Client: My target is a gammaproteobacterial protein annotated as proteasome lid subunit RPN8/RPN11, with a JAMM metalloenzyme motif. Its sequence is: MLSIRAGLLEAMLAQARRDHPLETCGIIAAPLGAKTAERLIAMDNASRSPTFFSFDPRQQLRVWRELDERDEECRVIYHSHTASVAYPSADDVRHAGDPNVHYVIVSTVPHSESPVRSFRIIDNKVTEESIHIVR

My starting nanobody is: QLQLVETGGGLVKPGGSLRLSCVVSGFTNSNGVNAWVRQAPGKELEWVSSINTDDGDTYYEDSVKGRFTISTDNAKNTLYLQMSSLKPEDTAVYYCARIGGGGSASFYWGQGTQVTVSS

Modelled complex:
Amino acid sequence: MLSIRAGLLEAMLAQARRDHPLETCGIIAAPLGAKTAERLIAMDNASRSPTFFSFDPRQQLRVWRELDERDEECRVIYHSHTASVAYPSADDVRHAGDPNVHYVIVSTVPHSESPVRSFRIIDNKVTEESIHIVR
Amino acid sequence: QLQLVETGGGLVKPGGSLRLSCVVSGFTNSNGVNAWVRQAPGKELEWVSSINTDDGDTYYEDSVKGRFTISTDNAKNTLYLQMSSLKPEDTAVYYCARIGGGGSASFYWGQGTQVTVSS
């Protein structure tokens, strides 16, 4: 189960819809030891592949240093799919190297029934989980 | 545990040279970027140079192009920065960093090594 602060699901969707048809990505930070992910940080998608996203390493350095200074951790990595449902691609699974991270996928395909879904990806095994909104 | 340890810093006159070394222990081959970054007193971290682990592509900040060379020795798990034609503006703490590839959250950096370029 992924716990996120109220408003963050809507913020991810708004970012993804605003950037459509370009894929968007980012993270949600949580204070160390906290149950709830609280702070959304939009990230630039540096990917040259049509099948996965990639963080810009310079931005990642700056953001991760900020997390360290704030005693936060990266709890959620999210990105959008502009032409498919909210489910990890084979490339997403191959590049998911952090078993403690929650992977959220946002679909901007019109009329998607479940446009935001959360997954755990451990040893290339995908398990979907529920999202709990904390007010 | 992944650990990165920088060595090779010191005091050097303008126009001099240094070679920084970063020994990586506790972790082996994954996609990503090995980087040198620096922080001068009172300034933000600045990207200096990087090398991709998968294809060996390199990047240099404009202010160091032609003067600095990044390289690796995979047999020794060591990242190098050869610095030449050093200027007072190069004075900083230099850190090595390992940054995950793709959508990875992994990020590691060392304790830093001081480089001082002064008459």

What is the site like?

Consultant: It centres on a target helix carrying P57, R58, Q60, L61, W64 and R65, beside a loop containing F55. The nanobody meets it with framework and CDR residues, numbered sequentially rather than by an antibody scheme. All structures and binding outcomes here are computed, not measured.

Client: If we introduce S104→G into the binder's CDR3, should we expect improvement?

Consultant: No, expect a decline. S104 makes a backbone hydrogen bond to target Q60, while the glycine variant has no reliable pose. Extra flexibility may unsettle an already glycine-rich loop.

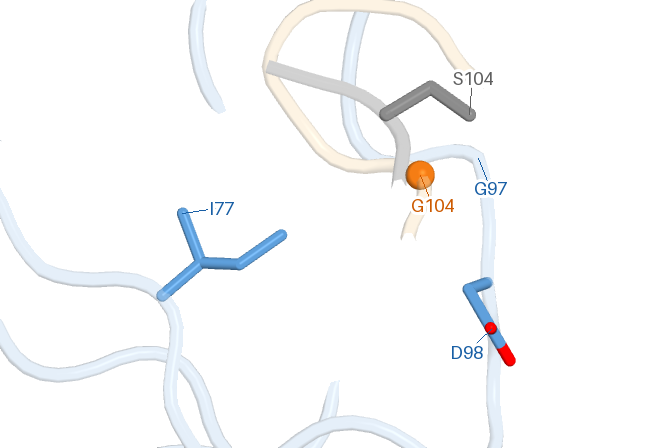
S104→G, with the old side chain gray, the new residue orange, and target I77, G97 and D98 blue. The close-ups each come from a single predicted structure, whose polar contacts are dashed; the discussion ignores those that don't recur across predictions.

Client: Say we engineer N52→E into CDR2. Gain, loss or no real change?

Consultant: A large predicted loss. Binder N52 has no consistent target contact, yet with glutamate the nanobody cannot be placed confidently. The contacts don't explain why.

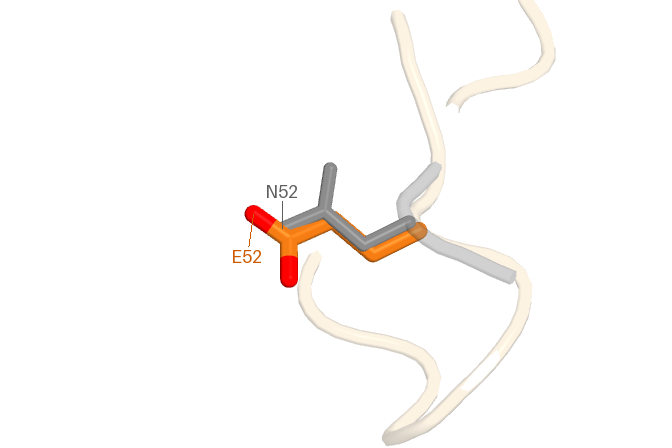
N52→E laid onto the baseline pose, with no target residue close enough to draw.

Client: Could A105→G in CDR3 weaken the interaction?

Consultant: Yes, it is predicted to. A105 rests against target C74 and makes a backbone hydrogen bond to W64. With glycine the pose becomes uncertain, suggesting that the methyl group supplies useful packing or restraint.

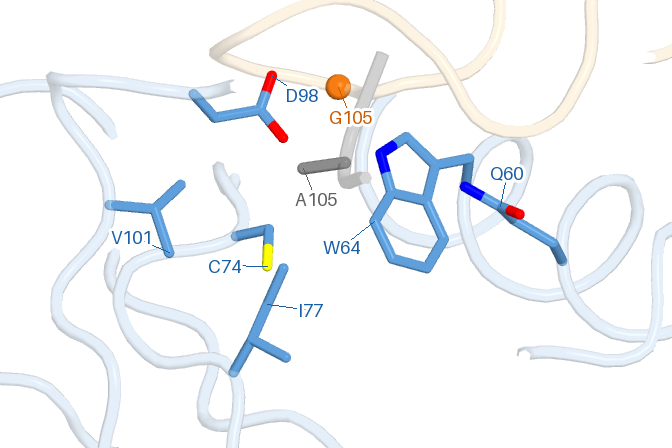
A105→G laid onto the baseline pose, near target W64, C74 and D98.

Client: Does F107→V in CDR3 weaken binding?

Consultant: No, predicted binding is far stronger, and this becomes the baseline. F107 lies against target L61 and W64; valine keeps both and adds Q60. Binder A97 and W109 now reach L61, and W109 also meets W64, though A105 leaves target C74. The smaller hydrophobic side chain probably lets its neighbours settle against the helix.

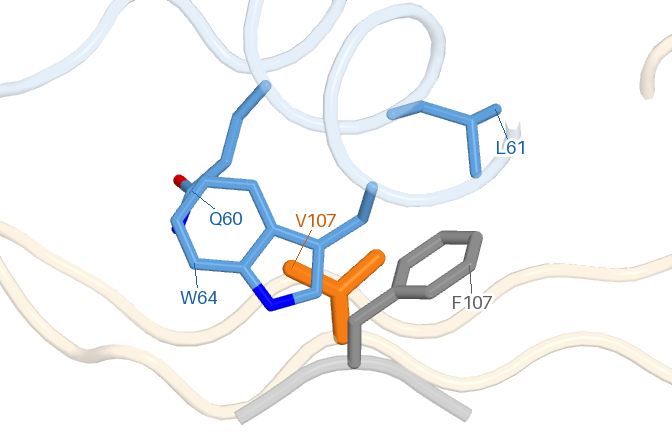
F107→V beside target Q60, L61 and W64.

Client: Should G102→E in CDR3 go into affinity maturation?

Consultant: It's optional; predicted binding is similar, so the baseline stays. Glutamate gives up glycine's backbone pairing with target F55 and only grazes G97. A new backbone bond between binder S104 and target H95 may compensate.

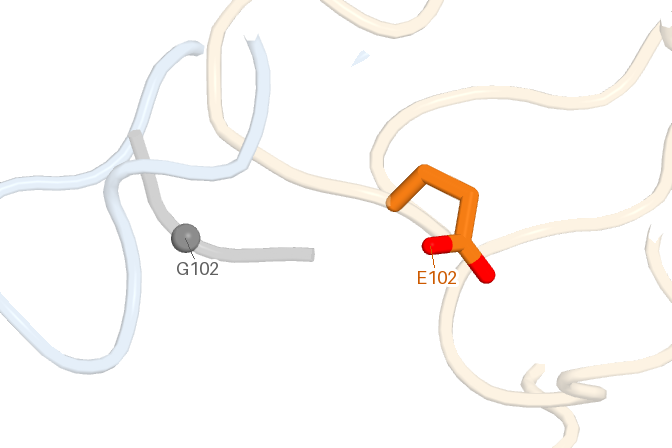
G102→E with the old binder laid onto the new pose and no target residue close enough to draw.

Client: Would G103→Y, next along the loop, hurt how the binder sticks?

Consultant: Yes, it's predicted to hurt badly. Glycine only brushes target F53, F55 and I77. Tyrosine contacts F53, D92, H95 and A96 and hydrogen-bonds to D92, but the pose shifts: binder W47 loses target P57, and binder A97 loses L61. Fitting the ring seems to compromise the grip on the helix.

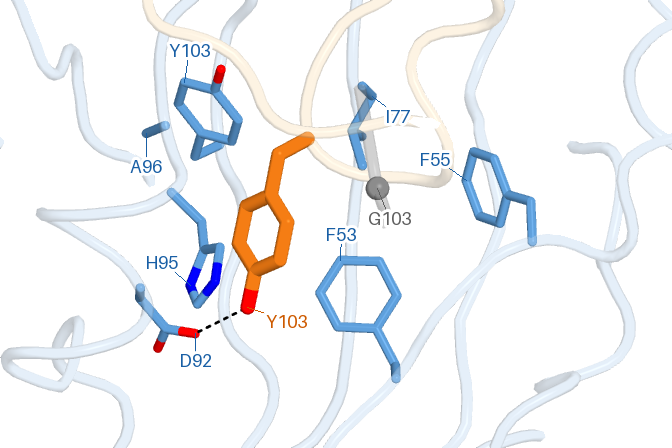
G103→Y among target F53, D92, H95 and A96.

Client: If we introduce G102→Q, should the binder improve?

Consultant: No, expect no meaningful change. In place of the backbone bond to target F55, glutamine touches F52, S54 and H95, hydrogen-bonding to H95 and the F53 backbone. Extra contacts need not bring a net gain, and glycine stays.

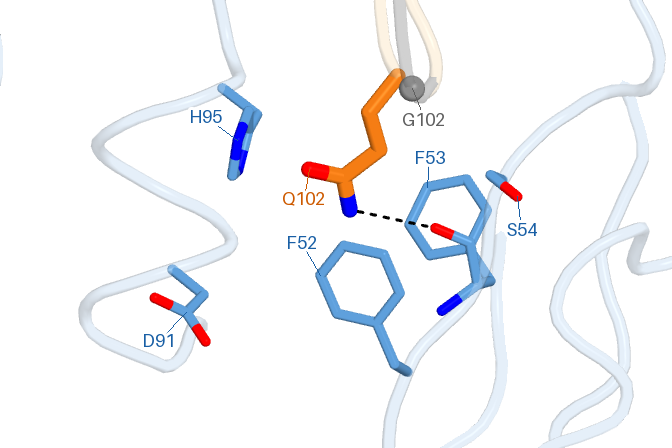
G102→Q near target F52, F53, S54 and H95.

Client: Say we put G100→Y into CDR3. Gain, loss or neither?

Consultant: A large computed loss. Both residues merely skim target Q60, and binder G102 loses its bond to F55. That bond is given up harmlessly in other rounds, so the contacts don't fully explain this; the ring may distort the loop.

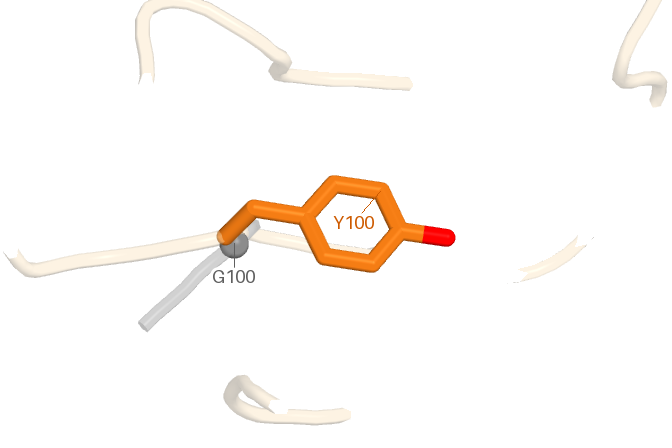
G100→Y, with no target residue near enough to show.

Client: Could I99→N in CDR3 weaken the interaction?

Consultant: Yes, severe weakening is expected. Isoleucine packs against target P57 and Q60, while asparagine leaves no dependable pose. A polar amide is probably a poor substitute for hydrocarbon against the proline ring.

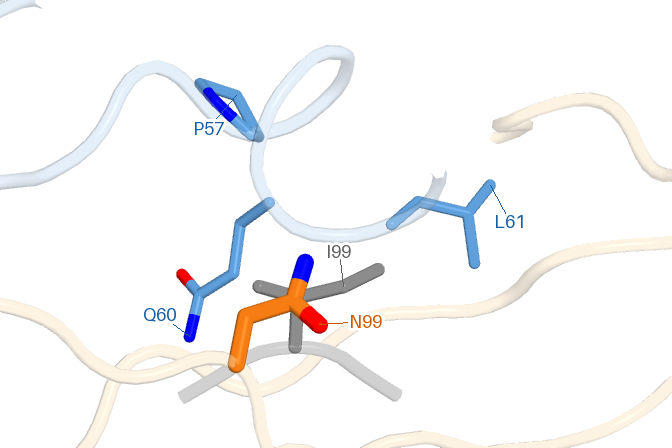
I99→N beside target P57, Q60 and L61.

Client: Does G103→Q weaken binding?

Consultant: No, it strengthens predicted binding and joins the baseline. Where glycine hardly reaches the target, glutamine lies against F53 and H95 and hydrogen-bonds to the F53 backbone. Binder I99 gains target L61, and binder G101 gains a backbone bond to Q60. A flexible polar side chain apparently fits where tyrosine's rigid ring forces a shift.

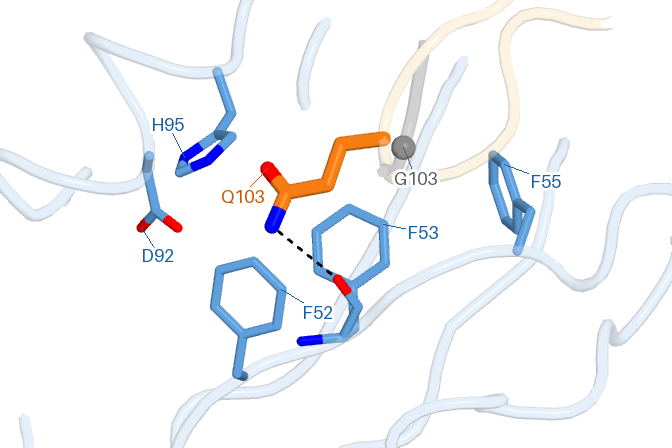
G103→Q among target F53, F55, D92 and H95.

Client: Should G100→E go into affinity maturation?

Consultant: It's optional; modelled binding seems unaffected, and it isn't carried forward. Glycine's faint touch on target Q60 disappears. Binder V37 and W47 lose packing on the helix, perhaps offset by S104 bonding to target D98 and A105 meeting C74.

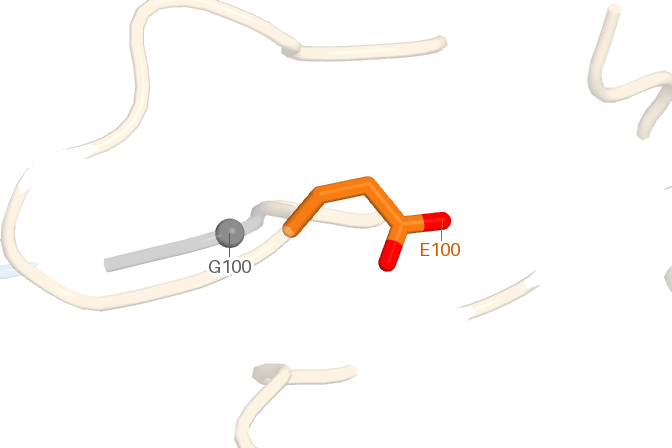
G100→E, with no target residue within drawing range.

Client: Would V107→F hurt how this baseline sticks?

Consultant: Yes, it's predicted to hurt greatly. Phenylalanine touches target Q60, L61 and W64 just as valine does, but binder V33 and I99 lose target P57, and binder A97 loses L61. This reversal supports the idea that bulk here costs packing elsewhere.

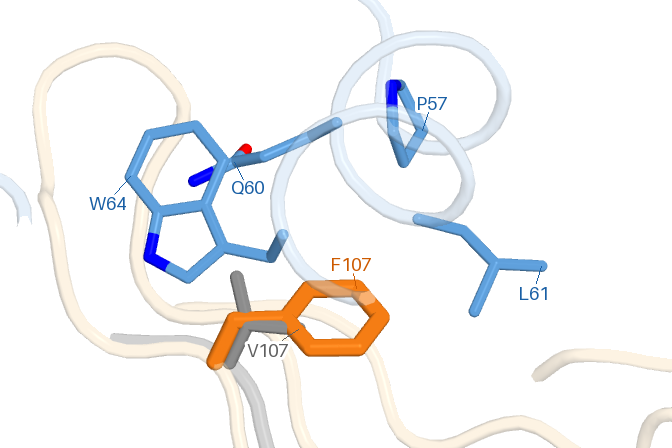
V107→F beside target P57, Q60, L61 and W64.

Client: If we introduce A105→Y, should we expect improvement?

Consultant: No, expect a steep decline. In this baseline, alanine sits against target D98 and makes backbone hydrogen bonds to W64 and D98. Tyrosine yields no trustworthy pose, probably for lack of room.

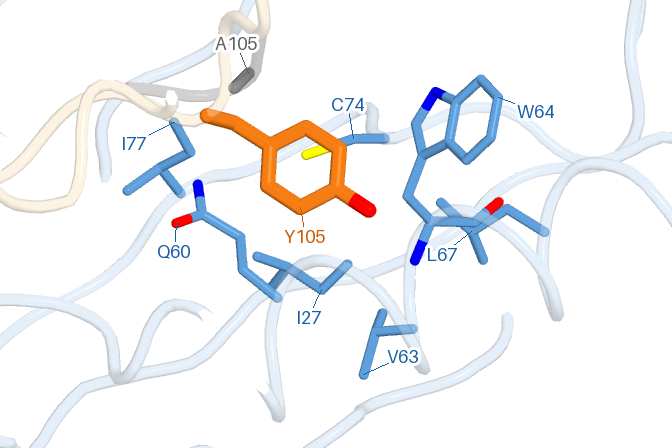
A105→Y among target Q60, W64, C74 and I77.

Client: Say we engineer A105→H. Gain, loss or no real change?

Consultant: A large predicted loss. Alanine's contacts with target W64 and D98 give way to an uncertain pose. Even this smaller ring seems too bulky.

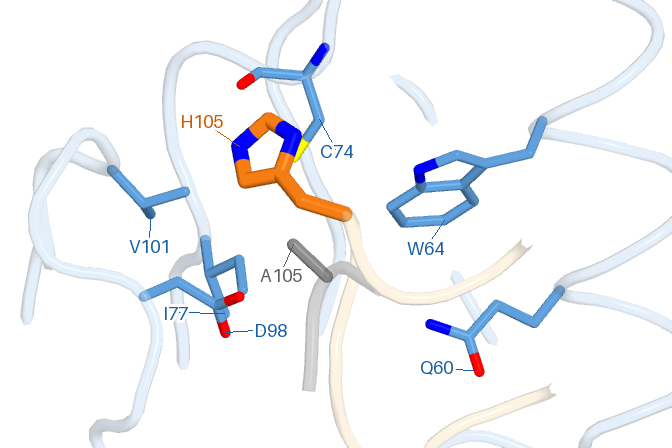
A105→H laid onto the baseline pose, near target W64, C74 and D98.

Client: Could A105→G weaken the current baseline?

Consultant: Yes, weaker binding is expected. Glycine keeps the backbone bond to target W64 but loses alanine's hold on D98, and binder I99 comes off L61. Alanine seems to offer packing without crowding.

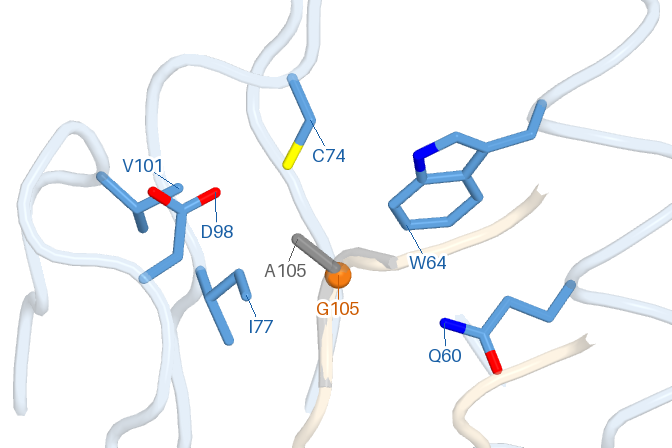
A105→G near target Q60, W64, C74 and D98.

Client: Does G102→I weaken binding?

Consultant: Yes, in the prediction it does. Isoleucine retains the backbone bond to target F55 and adds packing on F52 and S54, while binder V37 and W47 lose helix contacts. Those same losses are tolerated in the G100→E round, so the cause is unclear.

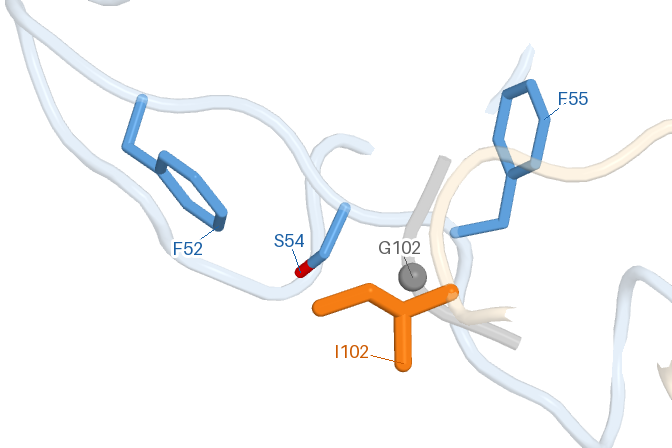
G102→I beside target F52, S54 and F55.

Client: Which design comes out best overall?

Consultant: The one carrying F107→V + G103→Q, with a confidently modelled interface and far better predicted binding than the start. Its sequence is: QLQLVETGGGLVKPGGSLRLSCVVSGFTNSNGVNAWVRQAPGKELEWVSSINTDDGDTYYEDSVKGRFTISTDNAKNTLYLQMSSLKPEDTAVYYCARIGGGQSASVYWGQGTQVTVSS

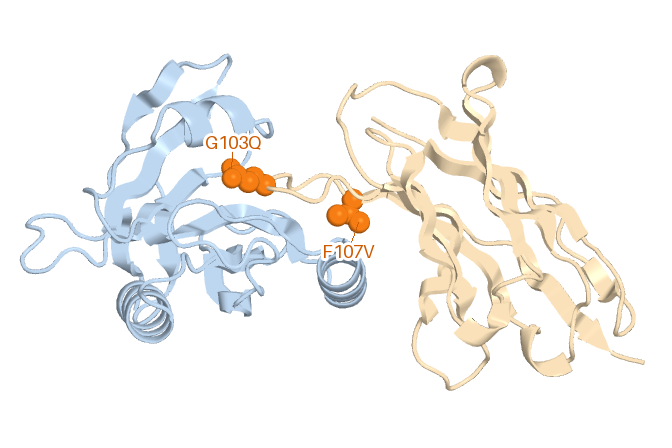
The final complex, with the target pale blue, the binder pale orange, and F107→V + G103→Q as orange spheres.

Client: So what does this target want from a binder?

Consultant: The predictions favor a hydrophobic face against the target helix. Binder V33, W47 and I99 cover target P57, while binder V37, L45, W47, A97, I99 and V107 surround target L61. At the ends, binder Y59 meets target R58, and binder W109 meets W64, R65 and D68. Compact valine suits position 107, and 99 is best left hydrophobic.

In CDR3, they favor glutamine at 103 to reach target F53 and H95, alanine at 105 and serine at 104, with backbone hydrogen bonds tying the loop to target F55, Q60, W64 and D98. Glutamate at 100, or glutamate or glutamine at 102, is tolerated without benefit. In the binder, they argue against aromatic rings at 100, 103, 105 and 107, glycine at 104 or 105, isoleucine at 102, asparagine at 99 and glutamate at 52.